The binder covers a largely helical surface of the target, a MobA/MobL family protein from Acinetobacter, where oily side chains, aromatic rings and charged groups lie close together. Proteins of this family are best known for helping plasmids move between bacteria. The binding effects described below are plausible, but they and all the structures are computed, not measured.

Target sequence: MASYHFSVKSKNKGYATGHYLYISRLMQYEGIRKTSNETIEHIEPGRCMPAFVKDPIDFWQAADTYERANAKAYMEYEIALPNEFTSEQRKTLIETFLDKHIVPQQYPHSYAIHNVKSRISGEDQPHCHLMFSLKADDGIERSAEQYFKRYNPQDPAKGGAKKIQLQDGHEDYSTFLIYIRKQWENHLNDALAQHCPCLLYTFDAADDLTRVD

Starting binder, 93 residues: SREREKRRRLERESRIIERELEELERKPDIELVAEIFDRLLKRFMEEPDEKLKQLIKRFKSILEKQESSYPKHAKLVRIIIKYARILIPILEQ

Predicted structure:
């Protein structure tokens, strides 16, 4: 494992549809040989999607169409994954993390797990590309246009979905970033302990690795 | 400057895409279709601009003209045409 990289970005209106197509494009190339050293291990086109969505691209197109110009259309997490895991273990690792940190808020989201070979080392570098909206699905049926309107606390059925900020419940956004990166680190280390016990045994003796004999 | 270097890189990438589109127009090639689509999407994620819109429109037009030329990959070509159709209005905002 080269690193435990966890990147958090927000993106403006106009970028969501293209980003969704980018992370999912390799699913569309079934039966075609590519010269790229990038492969897709898994794609989840949409979870927690509101009722107006028939195809997950509908949500991201609606975000690019109906979000206010000054609003962020989606959040992006880019997460390095362990080489030591199988493809199925990486999928489970991601889904259990999202079940804890994304699904409780009902954020509409899409993710893909890509694997690309490092140009420097030649080793596989699996990553998760997650995109999610802060406009949480509350189960109220809305058109695409209504979903992105301002929330109406007096009558939620007449307004848009509520935007739930990531830093809610934290002192500020920087504190949230420290928190979520620590949550990923703990989640990853717990999974490594479960699937790769001798690797963790080596980590426990990191300062004395040359003395394990 | 960083902005000047970025602009020059985008111009080089545009010329690559343009040459690939010319090649595709002369001869249907499903692997080239996928390669061009990958380049267009990577550009969309970095810098969605007027040049990108022009390239996507040209790509869509070529694929629409060639649609019957891909019998083993007809579904993929229709999907790519659909996606190009979706992206163009977003770039017009």
């Amino acid at each position: 494992m080269a690193s435990y990289h966890f990147s958090v970005k927000s993106k403006n209106k106009g970028y969501a549809t293209g980003h969704y197509l980018y992370i999912s494009r390799l699913m569309q190339y079934e039966g075609i040989r590519k010269t790229s050293n990038e492969t897709i291990e898994h794609i989840e086109p949409g979870r927690c999607m509101p009722a107006f969505v028939k195809d997950p691209i509908d949500f991201w197109q609606a975000a690019d169409t109906y979000e206010r110009a000054n609003a962020k259309a989606y959040m992006e997490y880019e997460i390095a994954l362990p080489n030591e895991f199988t493809s199925e273990q990486r999928k489970t690792l991601i889904e259990t993390f999202l079940d804890k940190h994304i699904v409780p808020q009902q954020y509409p989201h899409s993710y893909a797990i890509h694997n690309v070979k490092s140009r420097i080392s030649g080793e596989d570098q699996p990553h998760c590309h997650l995109m999610f909206s802060l406009k949480a699905d509350d189960g109220i049926e809305r058109s695409a246009e209504q979903y992105f309107k301002r929330y109406n606390p007096q009558d939620p059925a007449k307004g848009g979905a509520k935007k739930i900020q990531l830093q809610d419940g934290h002192e500020d956004y920087s504190t949230f970033l420290i928190y979520i990166r620590k949550q990923w680190e703990n989640h990853l280390n717990d999974a490594l302990a479960q699937h790769c016990p001798c690797l963790l045994y080596t980590f426990d003796a990191a300062d004395d690795l040359t003395r394990v004999d | 400057s960083r902005e000047r270097e970025k602009r020059r890189r985008l111009e080089r990438e545009s010329r690559i895409i343009e040459r690939e589109l010319e090649e595709l127009e002369r001869k249907p090639d499903i692997e080239l279709v996928a390669e061009i689509f990958d380049r267009l999407l990577k550009r969309f994620m970095e810098e969605p601009d007027e040049k990108l819109k022009q390239l996507i429109k040209r790509f869509k037009s070529i694929l629409e003209k060639q649609e019957s030329s891909y019998p083993k990959h007809a579904k993929l070509v229709r999907i790519i045409i659909k996606y190009a159709r979706i992206l163009i209005p977003i770039l017009e905002q």

The starting design laid two helices and parts of its loops on this surface. In the binder's helix 2, Leu41 packed against the target's Leu21, Tyr22 and Arg25, Phe44 met Gly18, and Met45 lay on His19 and Tyr22. Asp38 formed salt bridges with the target's Arg25 and Lys34. In helix 4, Leu87 and Ile90 packed around the target's Thr17, and Lys82 formed a salt bridge with Asp55. At the chain's end, the side chain of Gln93 hydrogen-bonded to the backbone of Asp64. Each step below was made on the incumbent, the best design so far.

Step 1 combined two edits, p.Asp38Pro in helix 2 and p.Leu87Tyr in helix 4. On this prediction, the pair would make binding much weaker, so the starting design remained the incumbent. Asp38 had paired with two basic target residues, and Leu87 had packed on Thr17 and Leu21. The model could not place the edited binder reliably, so there are no new contacts to compare. Proline lacks the acid's charge and tends to disrupt helices, which probably hurt, but the share due to each edit is unknown.

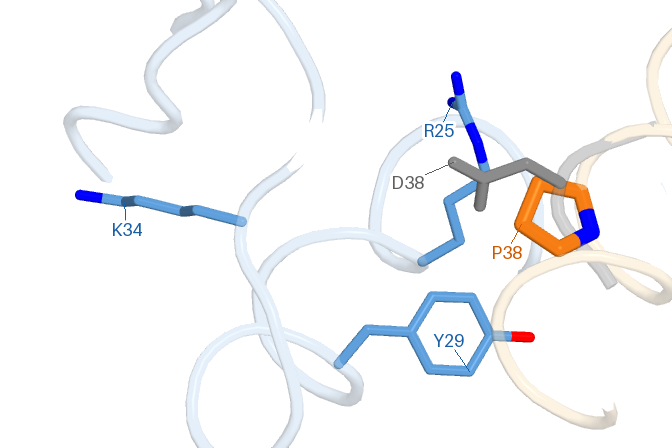
The edit p.Asp38Pro, with the target's Arg25, Tyr29 and Lys34; the old side chain is gray, the new one orange and the target's residues blue. Each close-up shows one of several predicted models, with close polar atoms joined by dashes; the text counts only contacts that most of the models share.

Step 2 combined p.Glu31Arg in helix 2, p.Pro48Thr in a loop and p.Gln93Arg near the chain's end. Together in the binder, they were predicted to weaken binding to the target, and the incumbent stayed. Residue 31 touched the target only lightly before and after. Thr48 kept Pro48's packing on the target's Tyr15 and added a hydrogen bond to it. Arg93, however, lost Gln93's hydrogen bond to the backbone of Asp64 and sat near Lys13. Repulsion between those two positive charges may have contributed to the loss.

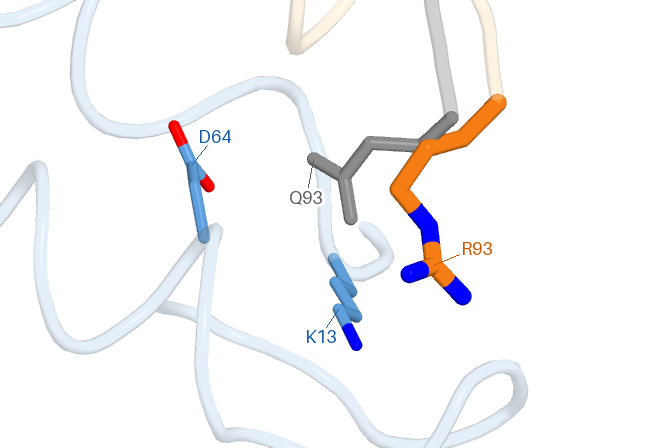
The edit p.Gln93Arg, with the target's Lys13 and Asp64.

Step 3 made a single edit in helix 2, p.Phe44Trp. Its predicted outcome was a gain of affinity, and the edited design became the incumbent. Phe44 had packed on the target's Gly18. Trp44 kept that contact and added a side-chain hydrogen bond to the backbone of Tyr15. A likely reason is that tryptophan offers a broad aromatic surface and can also form a hydrogen bond, which phenylalanine's side chain cannot.

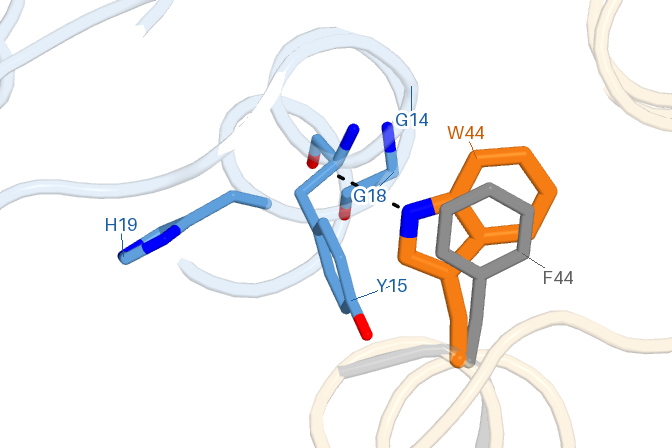
The edit p.Phe44Trp, with the target's Gly14, Tyr15, Gly18 and His19.

Step 4 combined p.Phe37Leu in helix 2 with p.Leu87Tyr in helix 4. Scored together, they drew a predicted verdict of strongly detrimental, and the incumbent was kept. Leu37 packed on the target's Tyr29, which Phe37 had only grazed, and Tyr87 still packed on Thr17 and Leu21. Elsewhere, Ala34 lost its backbone hydrogen bond to Tyr29, Leu41 its packing on Arg25, and Trp44 its hydrogen bond to Tyr15. The larger, more polar tyrosine may have fitted poorly among these neighbors, though the pair leaves its share open.

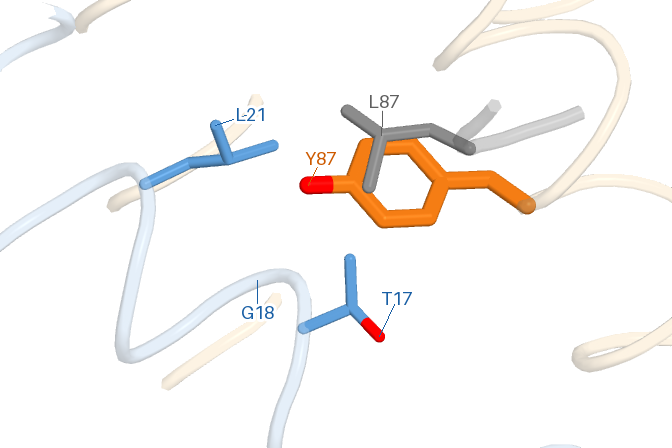
The edit p.Leu87Tyr, with the target's Thr17, Gly18 and Leu21.

Step 5 combined p.Glu47Met in a loop with p.Ile86Trp and p.Ile90Glu in helix 4. On this prediction, the trio would make binding much weaker, and the incumbent did not change. Glu47 had made only slight contact with Tyr15, and Met47 made none that lasted. Ile86 had packed on the target's Ile57 and Gln61, whereas Trp86 packed on Asp64. Ile90 had packed on Gly14, Thr17 and Asp64, and Glu90 held none of them. The whole binder also shifted, and Trp44 lost its contacts. An acid at position 90, close to the target's Asp64, is a plausible part of the cause.

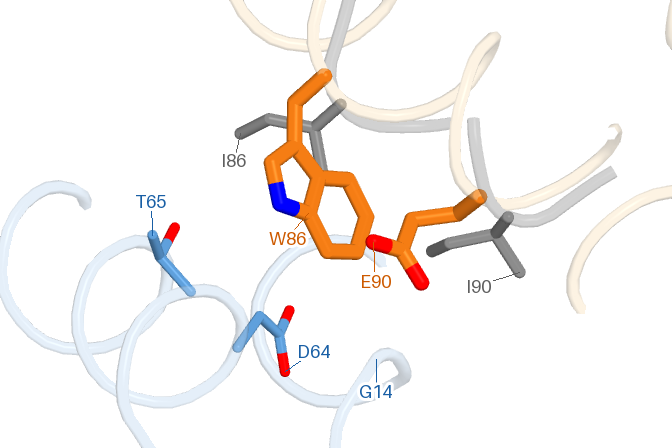
The edits p.Ile86Trp and p.Ile90Glu, with the target's Gly14, Asp64 and Thr65 and the old binder laid onto the new pose.

Step 6 combined two edits in helix 2, p.Phe37Trp and p.Leu41Phe. Together in the binder, they were predicted to weaken binding to the target greatly, and the incumbent stayed. Trp37 packed on the target's Met27, where Phe37 had only brushed Tyr29. Phe41 kept Leu41's packing on Leu21 and Tyr22 and reached Gly18, but gave up Arg25. Trp44 also lost its hydrogen bond to the backbone of Tyr15. The added bulk of two larger rings may have disturbed the helix's fit; this pair cannot say which mattered more.

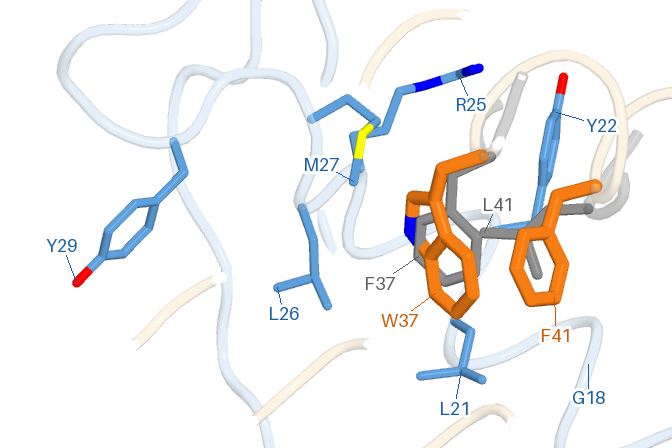
The edits p.Leu41Phe and p.Phe37Trp, with the target's Gly18, Leu21, Tyr22, Arg25, Leu26, Met27 and Tyr29.

Step 7 combined p.Glu46Lys at the end of helix 2 with p.Leu87Phe in helix 4. The predicted outcome was a large loss of affinity, and the incumbent was retained. Glu46 had touched Tyr15 only lightly, and Lys46 did not hold even that. Phe87 kept Leu21 but exchanged Thr17 for Gly18. The binder's Glu35 and Asp38 gained salt bridges with Arg33, yet Ala34, Trp44 and Gln93 all lost hydrogen bonds to the target. Phenylalanine's greater size may have been a poor match at position 87, but the edits were not separated.

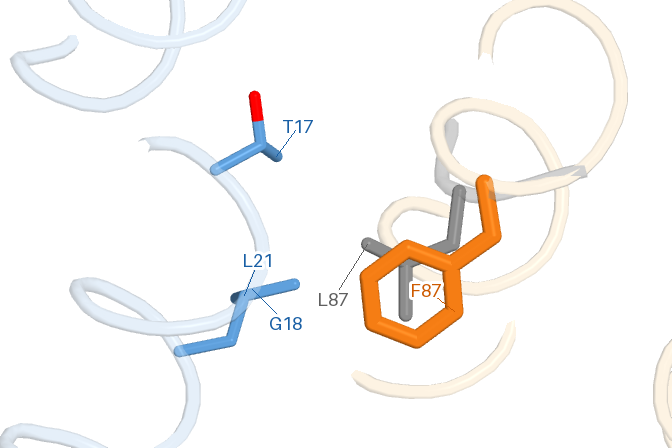
The edit p.Leu87Phe, with the target's Thr17, Gly18 and Leu21.

Step 8 made one edit in helix 2, p.Glu35Asp. Scored alone, it drew a predicted verdict of inconsequential, so the incumbent was left as it was. Glu35 had barely reached the target's Thr35, and Asp35 made no steady contact. Nearby, Ala34 lost its contacts with Tyr29, while Ala34, Leu76 and Ile80 gained packing on Met27. The acid's charge was kept and it had little contact to lose, which fits the neutral result.

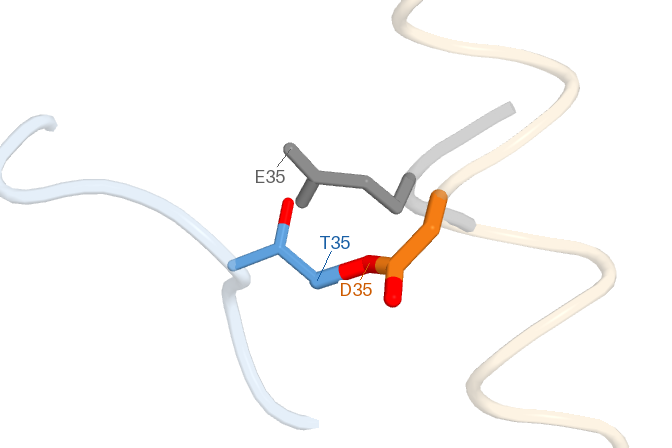
The edit p.Glu35Asp, with the target's Thr35.

Step 9 combined two edits in helix 2, p.Asp38Gln and p.Leu41Asn. On this prediction, the pair would make binding much weaker, and the incumbent stayed in place. Asp38 had formed a salt bridge with the target's Arg25; Gln38, which carries no charge, packed on Tyr29 instead. Asn41 kept Tyr22 but lost Leu21 and Arg25. The binder shifted, and hydrogen bonds from Ala34, Trp44 and Gln93 disappeared. Losing a charge and an oily side chain together probably explains much of this.

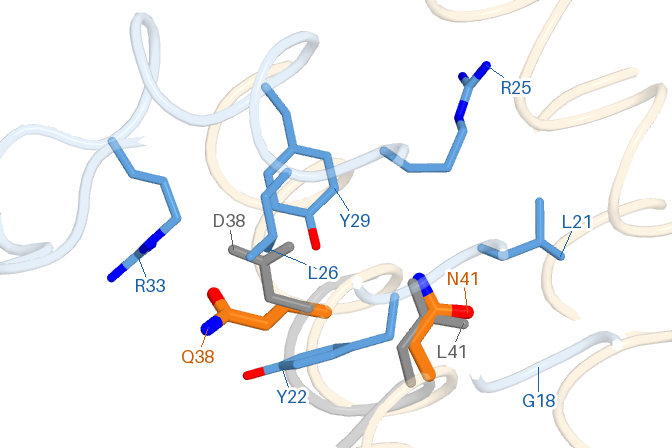
The edits p.Leu41Asn and p.Asp38Gln, with the target's Gly18, Leu21, Tyr22, Arg25, Leu26, Tyr29 and Arg33.

Step 10 combined p.Ile30Leu in helix 2 with p.Pro48Ala in a loop. Together in the binder, they were predicted to weaken binding to the target, and the incumbent held. Leu30 still packed on the target's Ile32. Ala48 made only marginal contact with Tyr15, where Pro48 had packed. Glu35 gained a salt bridge with Arg33, but Trp44 lost its hydrogen bond to Tyr15. Alanine's small side chain may simply have covered too little of Tyr15.

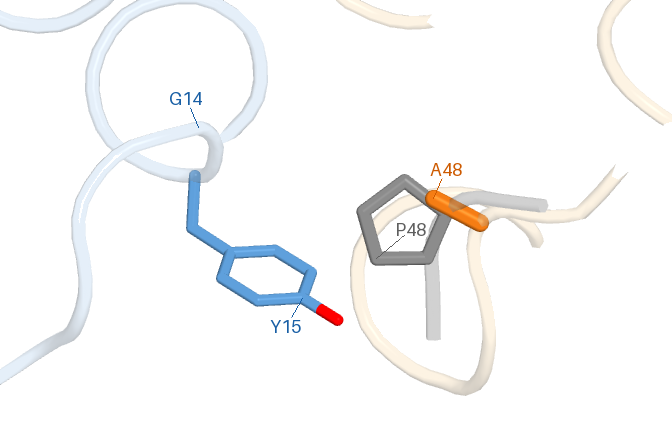
The edit p.Pro48Ala, with the target's Gly14 and Tyr15.

Step 11 combined p.Met45Gln in helix 2 with p.Lys82Arg in helix 4. The predicted outcome was a gain of affinity, and both edits were carried forward in a new incumbent. Gln45 kept Met45's packing on His19 and Tyr22 and added a hydrogen bond to His19. Arg82 kept the salt bridge with Asp55 and gained one with Asp58. Trp44 now hydrogen-bonded to the backbone of Gly14, though Ala34 lost its bond to Tyr29. Both edits suit their polar or charged neighbors, but their contributions cannot be separated.

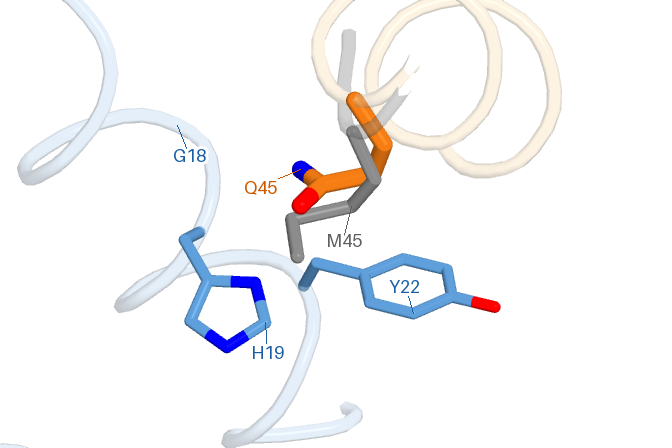
The edit p.Met45Gln, with the target's Gly18, His19 and Tyr22.

Step 12 combined p.Glu35Asp and p.Phe37Trp in helix 2 with p.Pro48Ile in a loop. Scored together, they drew a predicted verdict of beneficial, and all three edits entered the incumbent. Asp35 formed a salt bridge with the target's Arg33, where Glu35 had made no steady contact. Phe37 had packed on Met27; Trp37 covered Leu21 and Leu26 as well. Ile48 kept Tyr15, added Gly14 and made a backbone hydrogen bond to Tyr15. Wider oily coverage is a likely reason for the gain, though no single edit can claim it.

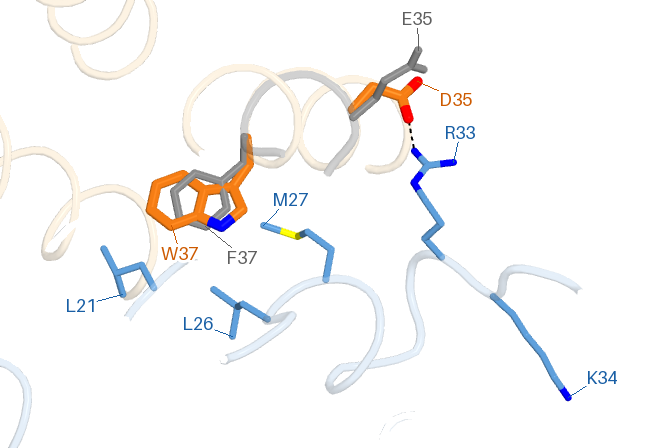
The edits p.Phe37Trp and p.Glu35Asp, with the target's Leu21, Leu26, Met27, Arg33 and Lys34.

Step 13 made one edit in a loop, p.His73Trp. On this prediction, it would make binding weaker, and the incumbent was unchanged. Both His73 and Trp73 packed on the target's Ile32. Around them, Ala34 lost Met27 and Ile32, and Trp37 lost Met27, while Ala34 and Asp38 gained contacts with Tyr29. The bulkier side chain may have disturbed its neighbors without improving its own contact.

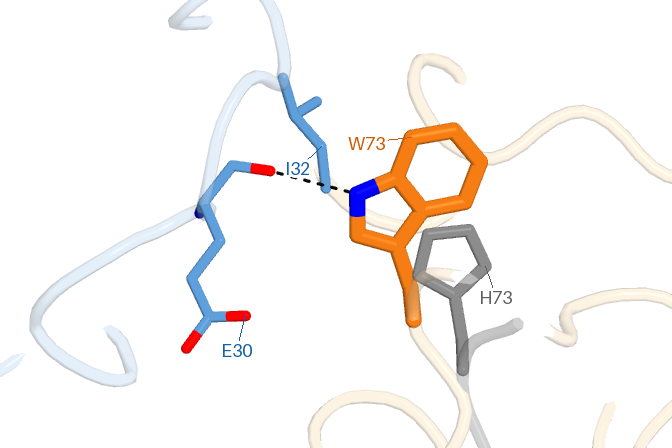
The edit p.His73Trp, with the target's Glu30 and Ile32.

Step 14 combined three edits in helix 2: p.Ala34Arg, p.Leu41Phe and p.Gln45Lys. Together in the binder, they were predicted to weaken binding to the target greatly, and the incumbent stayed. Ala34 had packed on Met27 and Ile32, Leu41 on Leu21 and Tyr22, and Gln45 had hydrogen-bonded to His19 and to the backbone of Gly18. The model gave no trustworthy placement for the edited binder, so the fate of these contacts is unknown. A large, charged arginine in place of a small alanine on an oily patch is one plausible problem.

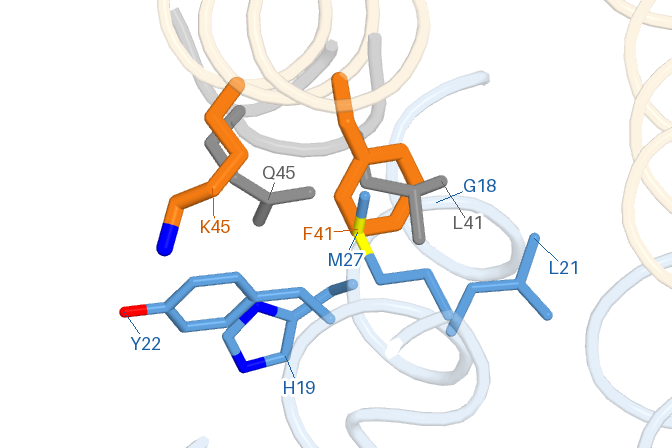
The edits p.Gln45Lys and p.Leu41Phe, with the target's Gly18, His19, Leu21, Tyr22 and Met27.

Step 15 made p.Leu41Phe alone. The predicted outcome was a large loss of affinity, and the incumbent stood. Phe41 still packed on the target's Leu21 and Tyr22 and added Gly18. Yet Ala34 lost Ile32, Gln45 lost its hydrogen bond to the backbone of Gly18, and Leu76 lost Leu26. The ring's extra size probably upset the surrounding fit, a cost that its own contacts do not show.

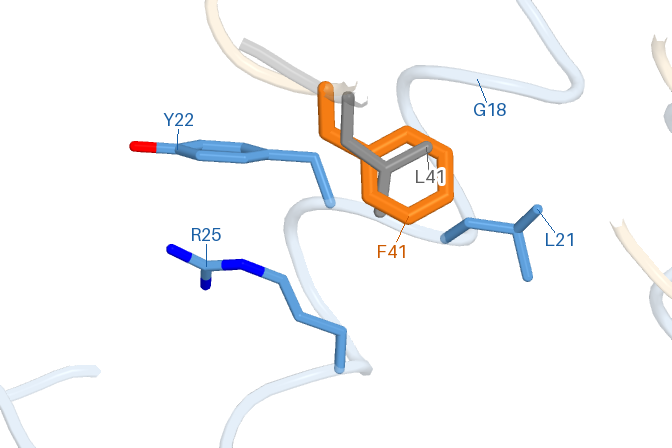
The edit p.Leu41Phe, with the target's Gly18, Leu21, Tyr22 and Arg25.

The overall best was therefore the design from step 12, predicted to bind far better than the start. It carries p.Glu35Asp, p.Phe37Trp, p.Phe44Trp, p.Met45Gln, p.Pro48Ile and p.Lys82Arg.

Best design: SREREKRRRLERESRIIERELEELERKPDIELVADIWDRLLKRWQEEIDEKLKQLIKRFKSILEKQESSYPKHAKLVRIIIRYARILIPILEQ

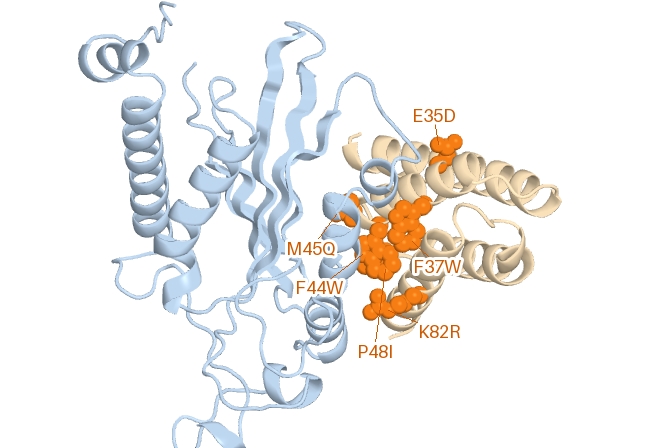
The whole final complex, with the target pale blue, the binder pale orange and the side chains that differ from the start shown as orange spheres.

The predictions favor a binder whose helix 2 sets oily side chains against the target's Leu21, Leu26 and Met27, with polar groups at the edges. Position 41 wants leucine: phenylalanine alone was costly, and asparagine failed alongside another edit. Position 44 favors tryptophan, the clearest single gain. Tryptophan at 37 and isoleucine at 48 belonged to a successful combination, so their separate worth is unproven, as is that of glutamine at 45 and arginine at 82, which face His19 and Asp55. An acid at 38 suits the nearby arginines, and at 35 aspartate did no harm alone.

In helix 4, the predictions favor keeping leucine at 87 and isoleucine at 86 and 90, since the combinations that replaced them fared badly. Near the chain's end, glutamine at 93 can hold the backbone of Asp64, while histidine at 73 is preferred to tryptophan. What to avoid is extra bulk at 41 or 73, an acid beside Asp64, a positive charge near Lys13, and the loss of the acid at 38. The wider lesson is that a new contact is worth little if the contacts around it give way.